# Side-chain swaps in a minibinder against PTS sugar transporter subunit IIB

A lone arginine stood out in a methionine-rich site on the target, the PTS sugar transporter subunit IIB from Bacillaceae. A 91-residue minibinder was varied against this site, with the best design so far serving as each variant's parent. All structures and binding outcomes here were predictions, with no measured affinities behind them.

Target sequence: MRNILLVCAAGMSTSLLVQKMEKEAASMGHEGKIWAVSVDEINAHIDSADIVLVGPQIRYKLPKLKELGNEKGIPVEMINPSDYGMMNARNILEASFKILDGKGA

Starting binder sequence: PSLEEEFGELFRRAEGMSRREIVREINRLVRKAEIDDDDAFVDLMKRVWNELMRAAGGDEDLELLAQDIVFPIQDKLFAHLKRRQARAAAQ

In silico complex, binder last:
């Protein structure tokens, strides 16, 4: 229901963030897919996402990615850099759910 | 000084260093990390983040520069953790 797509620069630490987000989401009773792709892959995945989260390392791509999301009615937001750097999965999830809750109104 | 403080000190003096010297120092500091699980990695990253933000002193431009350094450090520390875990599993 709440499918969350991360778009990040290639890096092994992104897989840990996804793992932590999956664990935290399960403990919060939420269901939905959480996965990460590179920027090159976004077009193949964006239609499956309810929200797109953009890694701070590729913030320069954010305007173009927001444009794509707007065309498809999918919110696109950058991950807070401190939450990404400190692996603060709960904060990232709560921010995402707040946006999704507002979308459903 | 703590490992996270050494990363902060590296950030403060990086302006006077070549790219090669910066990478060498990052690699040296990463090898000192005694992290053996994901929780230890995350705890160290929180401390490193806080040290780099302190060194940036609230200056927005310096905070962006700190981010340019911290995420490569994060990736190298995570790779270091995985190498330590792989060696332990092979024993």
């Amino acid at each position: 229901m709440r499918n969350i797509l991360l778009v990040c620069a290639a890096g092994m630490s992104t897989s840990l963030l996804v793992q932590k987000m999956e664990k935290e989401a399960a403990s919060m009773g939420h269901e939905g897919k959480i996965w990460a792709v590179s920027v090159d892959e976004i077009n193949a995945h964006i239609d499956s996402a309810d929200i797109v989260l953009v890694g701070p390392q590729i913030r320069y791509k954010l305007p173009k990615l927001k444009e794509l999301g707007n065309e498809k009615g999918i919110p696109v937001e950058m991950i807070n850099p401190s939450d990404y750097g400190m692996m603060n999965a709960r904060n990232i999830l709560e921010a995402s759910f707040k946006i999704l809750d507002g979308k459903g109104a | 000084p703590s490992l996270e403080e050494e990363f902060g000190e590296l950030f403060r003096r990086a302006e006077g260093m070549s790219r090669r010297e910066i990478v060498r120092e990052i690699n040296r500091l990463v090898r000192k990390a005694e992290i053996d699980d994901d929780d230890a990695f995350v705890d160290l990253m929180k401390r490193v983040w806080n040290e780099l933000m302190r060194a940036a002193g609230g200056d927005e431009d310096l905070e962006l520069l700190a981010q340019d350094i911290v995420f490569p450090i994060q990736d190298k520390l995570f790779a270091h953790l995985k190498r330590r875990q792989a060696r332990a599993a092979a024993q």

In the starting model, binder helix 3 lay against target Leu16, Lys20 and residues from Pro81 to Met87. Helix 4 shared parts of that surface and also reached target Met12, Ser13, Pro56, Gln57 and Arg59.

## 1. V42Q and W49L

The variant carrying V42Q and W49L came out behind the parent in the prediction. On helix 3, Val42 had rested against target Lys20 and Met87, whereas glutamine met Leu16. Binder Trp49 had covered target Pro81, Ser82, Gly85 and Met86, but leucine reached only Gly85. The binder shifted, gaining contacts around target Pro81 while its Asp38 and Phe41 lost theirs. Reduced nonpolar coverage probably outweighed the gains.

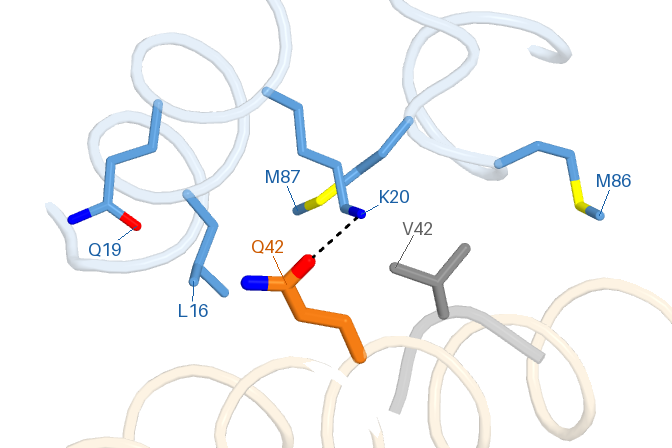
V42Q is shown with the old side chain in gray, the new one in orange, and target Leu16, Gln19, Lys20, Met86 and Met87 in blue. Dashes in these pictures mark polar contacts in a single prediction; the text goes by what most predictions agree on, which may be fewer bonds.

## 2. F41Y and Q74D

With F41Y and Q74D, predicted affinity was far lower. Binder Phe41 had lain against target Leu16 and Met87, while binder Gln74 touched Ser13 and hydrogen-bonded to the Gly85 backbone. The variant could not be placed reliably. Aspartate is shorter than glutamine and lacks its hydrogen-bond donor, and tyrosine would bring a hydroxyl to a greasy patch, so either swap could have been responsible.

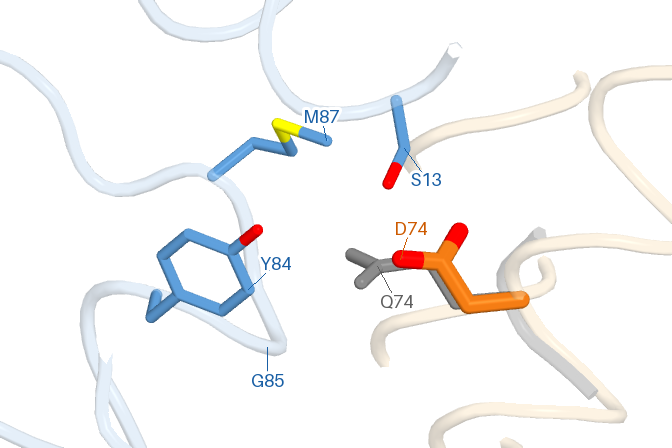
Q74D is shown on the parent's pose, with target Ser13, Tyr84, Gly85 and Met87.

## 3. Q67E and F78Y

Together, Q67E and F78Y scored above the parent and were carried forward. On helix 4, Gln67 had hydrogen-bonded to target Arg59, and glutamate turned this into a salt bridge while staying against Pro81. Binder Tyr78 covered target Met12, Ser13 and Leu16 just as phenylalanine had. The charge pair was a plausible source of the gain, although this variant did not separate the swaps.

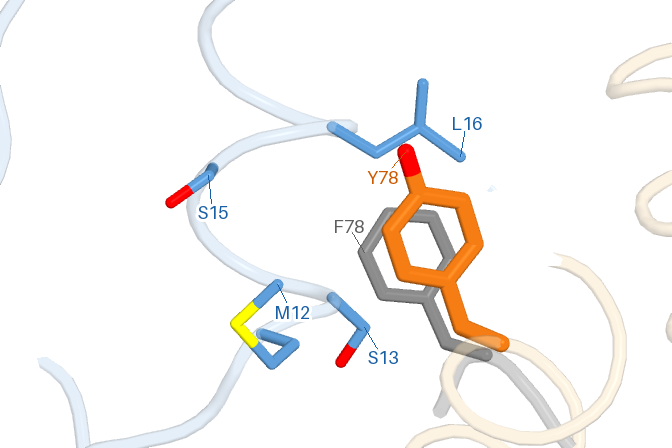
F78Y is shown beside target Met12, Ser13, Ser15 and Leu16.

## 4. V48I and L64E

Predicted affinity was lower after V48I and L64E. Binder position 48, on helix 3, made no lasting target contact in either form. On helix 4, Leu64 had only grazed target Arg59, and glutamate did no more. Another acid near the arginine thus formed no salt bridge, and the contacts left the decline unexplained.

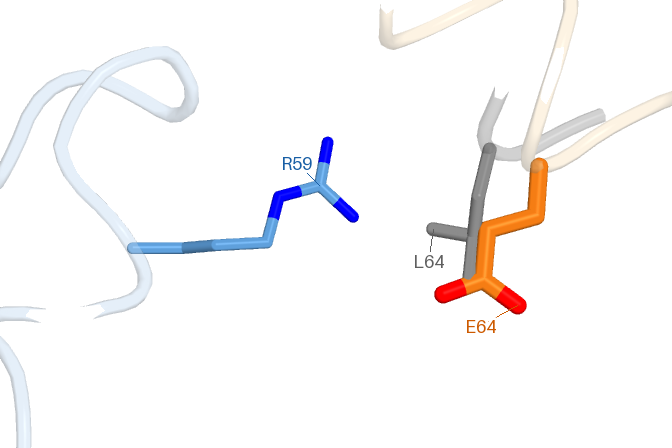
L64E is shown with target Arg59.

## 5. K46E

The single swap K46E fell far behind in the prediction. Lys46, on binder helix 3, had leaned on target Met86, and with glutamate no dependable binding arrangement emerged. Lysine's long hydrocarbon stem may have suited the methionine better than a shorter acid did, or the charge reversal itself may have been unfavorable.

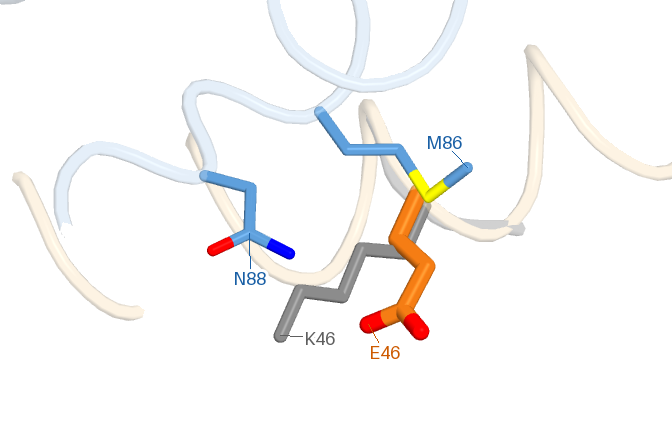
K46E is shown near target Met86 and Asn88.

## 6. N50S and L64A

A variant with N50S and L64A scored far below the parent. Binder position 50, on helix 3, still only brushed target Met86, while Ala64 lost leucine's marginal contact with target Arg59. Elsewhere, binder Trp49 left target Pro81 and Ser82, and binder Gln74 lost a hydrogen bond to the Tyr84 backbone, although binder Asp75 gained one to the Ser13 backbone. Trimming the periphery appeared to loosen more central contacts.

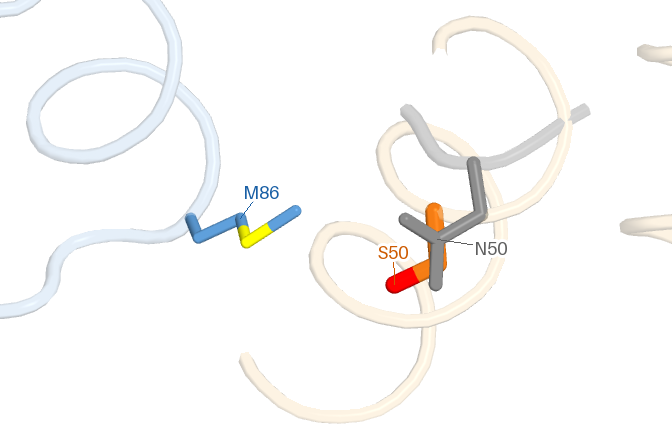
N50S is shown next to target Met86.

## 7. W49Q and Y78L

Combining W49Q with Y78L gave a much lower predicted affinity. Binder Trp49 had spread over target Pro81, Ser82, Gly85 and Met86, and binder Tyr78 over Met12, Ser13 and Leu16. Without these rings, the binder's placement became uncertain. Glutamine and leucine probably offered too little flat surface, though their shares of the loss were unknown.

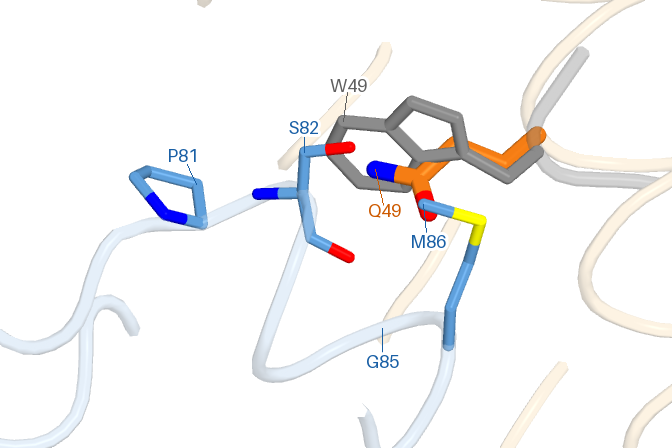
W49Q is shown with target Pro81, Ser82, Gly85 and Met86.

## 8. P72E

P72E came out far ahead in the prediction and became part of the parent. Neither proline nor glutamate at binder position 72 held a steady contact with the target, so the contacts did not explain the gain. Proline lacks the backbone NH that helices use for hydrogen bonding, and replacing it may have steadied helix 4, which carried the interface residues Phe71, Gln74 and Asp75.

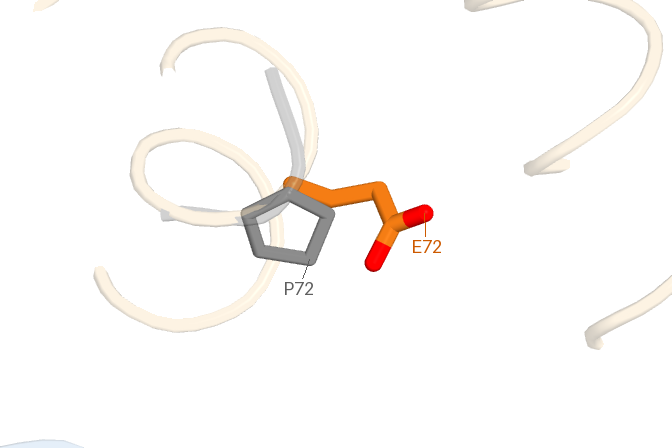
P72E is shown with no target residue near enough to draw.

## 9. L44E and N50H

Predicted affinity was higher with L44E and N50H, and both helix 3 swaps were kept. Binder position 44 had no persistent target contact before or after. Where Asn50 had only skimmed target Met86, histidine settled against it. Rings often pair well with methionine, which could account for the gain, but an indirect contribution from Glu44 remained possible.

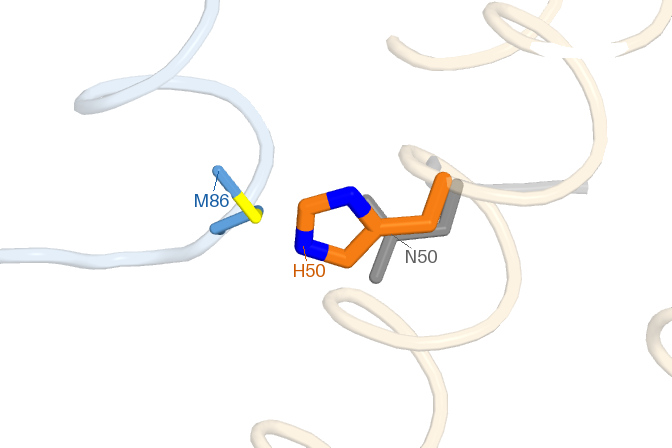
N50H is shown alongside target Met86.

## 10. W49L

On its own, W49L scored far below the parent. Binder Trp49 had bridged target Pro81, Ser82 and Met86, and the leucine variant yielded no trustworthy complex. Because leucine is also nonpolar, the result suggested that this patch called for the breadth of the indole ring as well as its hydrophobicity.

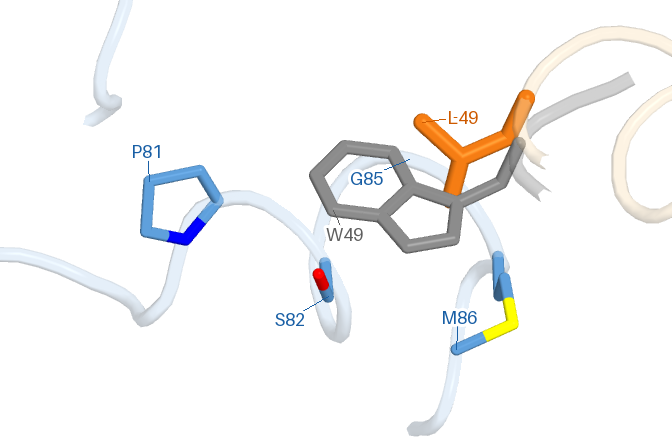
W49L is shown with target Pro81, Ser82, Gly85 and Met86.

## 11. F71A and Y78R

F71A and Y78R put the variant far behind in the prediction. Binder Phe71 had nestled among target Pro56, Gln57, Pro81, Tyr84 and Gly85, while binder Tyr78 covered Met12, Ser13 and Leu16. No convincing pose remained. Alanine presumably left a gap, and arginine would have set a charge against a largely nonpolar surface.

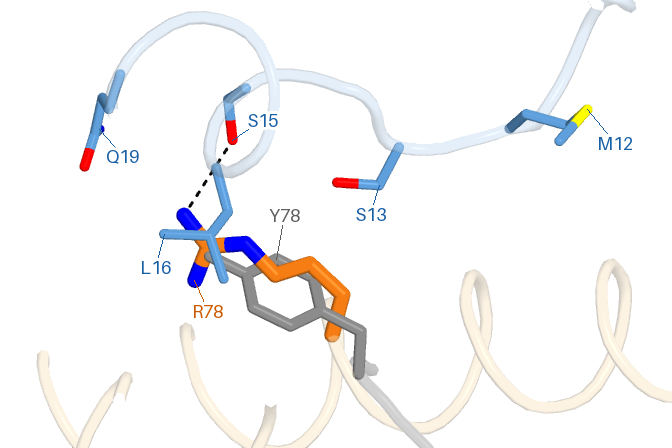
Y78R is shown beside target Met12, Ser13, Ser15, Leu16 and Gln19.

## 12. V42D and V70T

Predicted affinity was much lower for V42D with V70T. Binder Val42 had contacted target Lys20 and Met87, and Val70 on helix 4 had lightly touched target Gly85. The new contacts could not be modelled with confidence. Both swaps made valine sites polar, and the cost of an acid beside Met87 may have exceeded any attraction to Lys20.

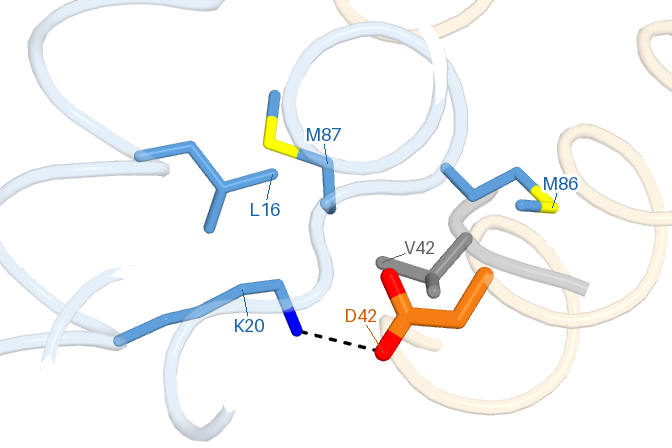
V42D is shown among target Leu16, Lys20, Met86 and Met87.

## 13. L64V and V70R

The pair L64V and V70R scored far below the parent. Binder Leu64 and Val70 had made only glancing contact with target Arg59 and Gly85, respectively, yet the variant had no well-defined pose. A long, charged arginine may not have fitted near Gly85, and valine, a poorer helix former than leucine, may have added to the cost.

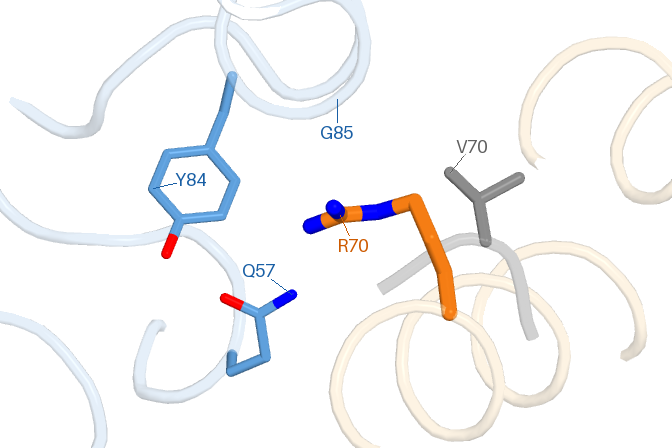
V70R is shown with target Gln57, Tyr84 and Gly85.

## 14. F71V and D75Q

With F71V and D75Q, the variant came out behind in the prediction. Binder Val71 still reached target Gln57 and Tyr84 but gave up the ring's contacts with Pro56, Pro81 and Gly85. Binder Asp75 had hydrogen-bonded to the backbone of target Met12, whereas glutamine bonded to Gln57. Thinner packing, the redirected bond or both could have explained the decline.

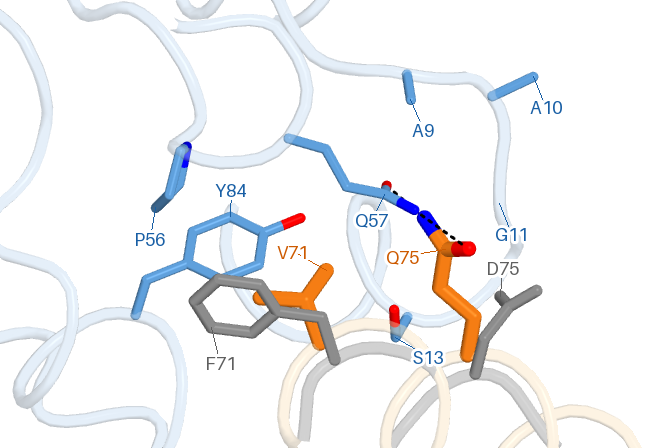
F71V and D75Q are shown with target residues including Gly11, Ser13, Pro56, Gln57 and Tyr84.

## 15. L64F

L64F left predicted affinity about unchanged and was not adopted. Phenylalanine at binder position 64 lay against target Arg59, which leucine had scarcely reached. A larger nonpolar group thus seemed to be tolerated here, but the added contact brought no evident benefit.

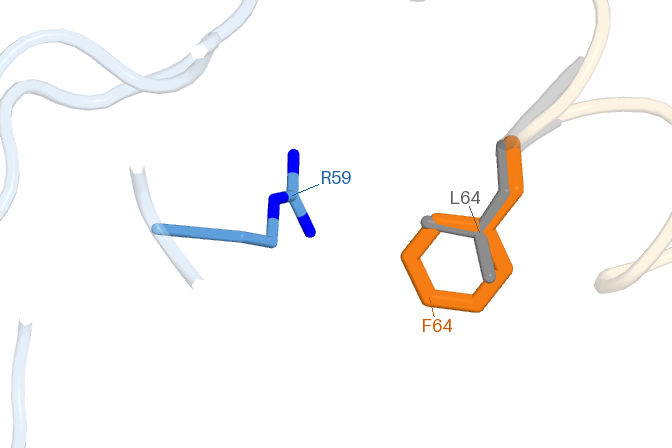
L64F is shown next to target Arg59.

## 16. V48I and Y78F

The variant with V48I and Y78F scored about level with the parent, which was retained. Binder position 48 again made no steady target contact, and Phe78 covered target Met12, Ser13 and Leu16 as tyrosine had. Unless the swaps offset each other, the hydroxyl mattered little, which pointed toward Q67E for the gain in variant 3 and L64E for the loss in variant 4.

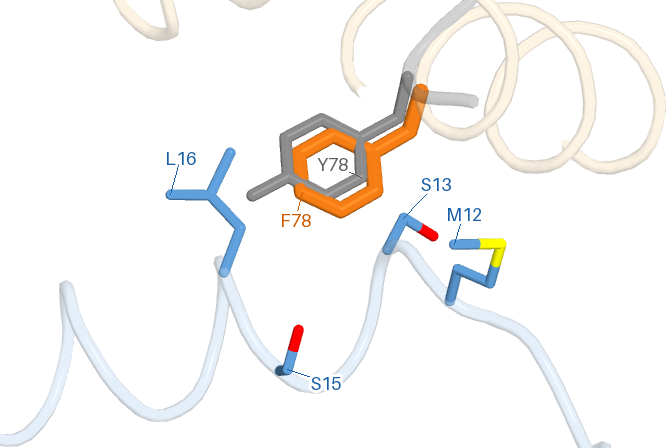
Y78F is shown with target Met12, Ser13, Ser15 and Leu16.

## Final design and target preferences

The best design was variant 9, which carried L44E, N50H, Q67E, P72E and F78Y. It came out far ahead of the start in the prediction, with a confidently modelled interface.

Final binder sequence: PSLEEEFGELFRRAEGMSRREIVREINRLVRKAEIDDDDAFVDEMKRVWHELMRAAGGDEDLELLAEDIVFEIQDKLYAHLKRRQARAAAQ

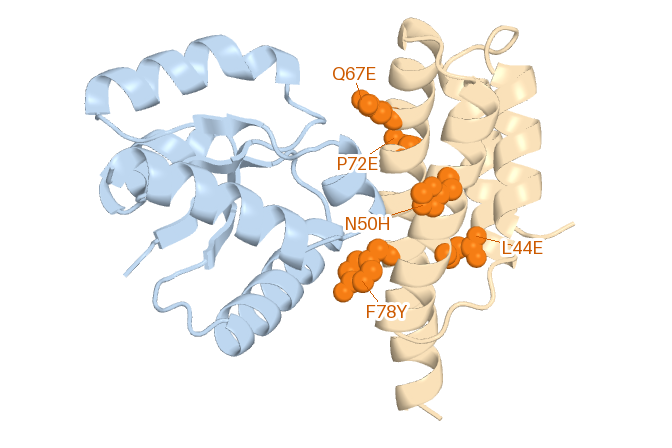
The final complex is shown with the target in pale blue, the binder in pale orange and the side chains that differ from the start as orange spheres.

The predictions favored an interface carried by the binder's aromatic rings: Trp49 across target Pro81, Ser82 and Met86, Phe71 against target Pro56, Pro81 and Tyr84, and tyrosine or phenylalanine at 78 over target Met12 and Leu16. Binder Phe41 and Val42 supplied nonpolar contact with target Met87, while Lys46 and His50 met target Met86. The preferred polar groups had specific target partners: Glu67 paired with Arg59, Gln74 bonded to Ser13 and the Tyr84 and Gly85 backbone, and Asp75 bonded to the Met12 backbone.

Single swaps gave the clearest predicted warnings, against leucine at binder position 49, glutamate at 46 and proline at 72, where glutamate did far better. Paired swaps argued less directly against removing the rings at 71 and 78, shortening Gln74 or Leu64, and placing polar or charged side chains at 42 and 70.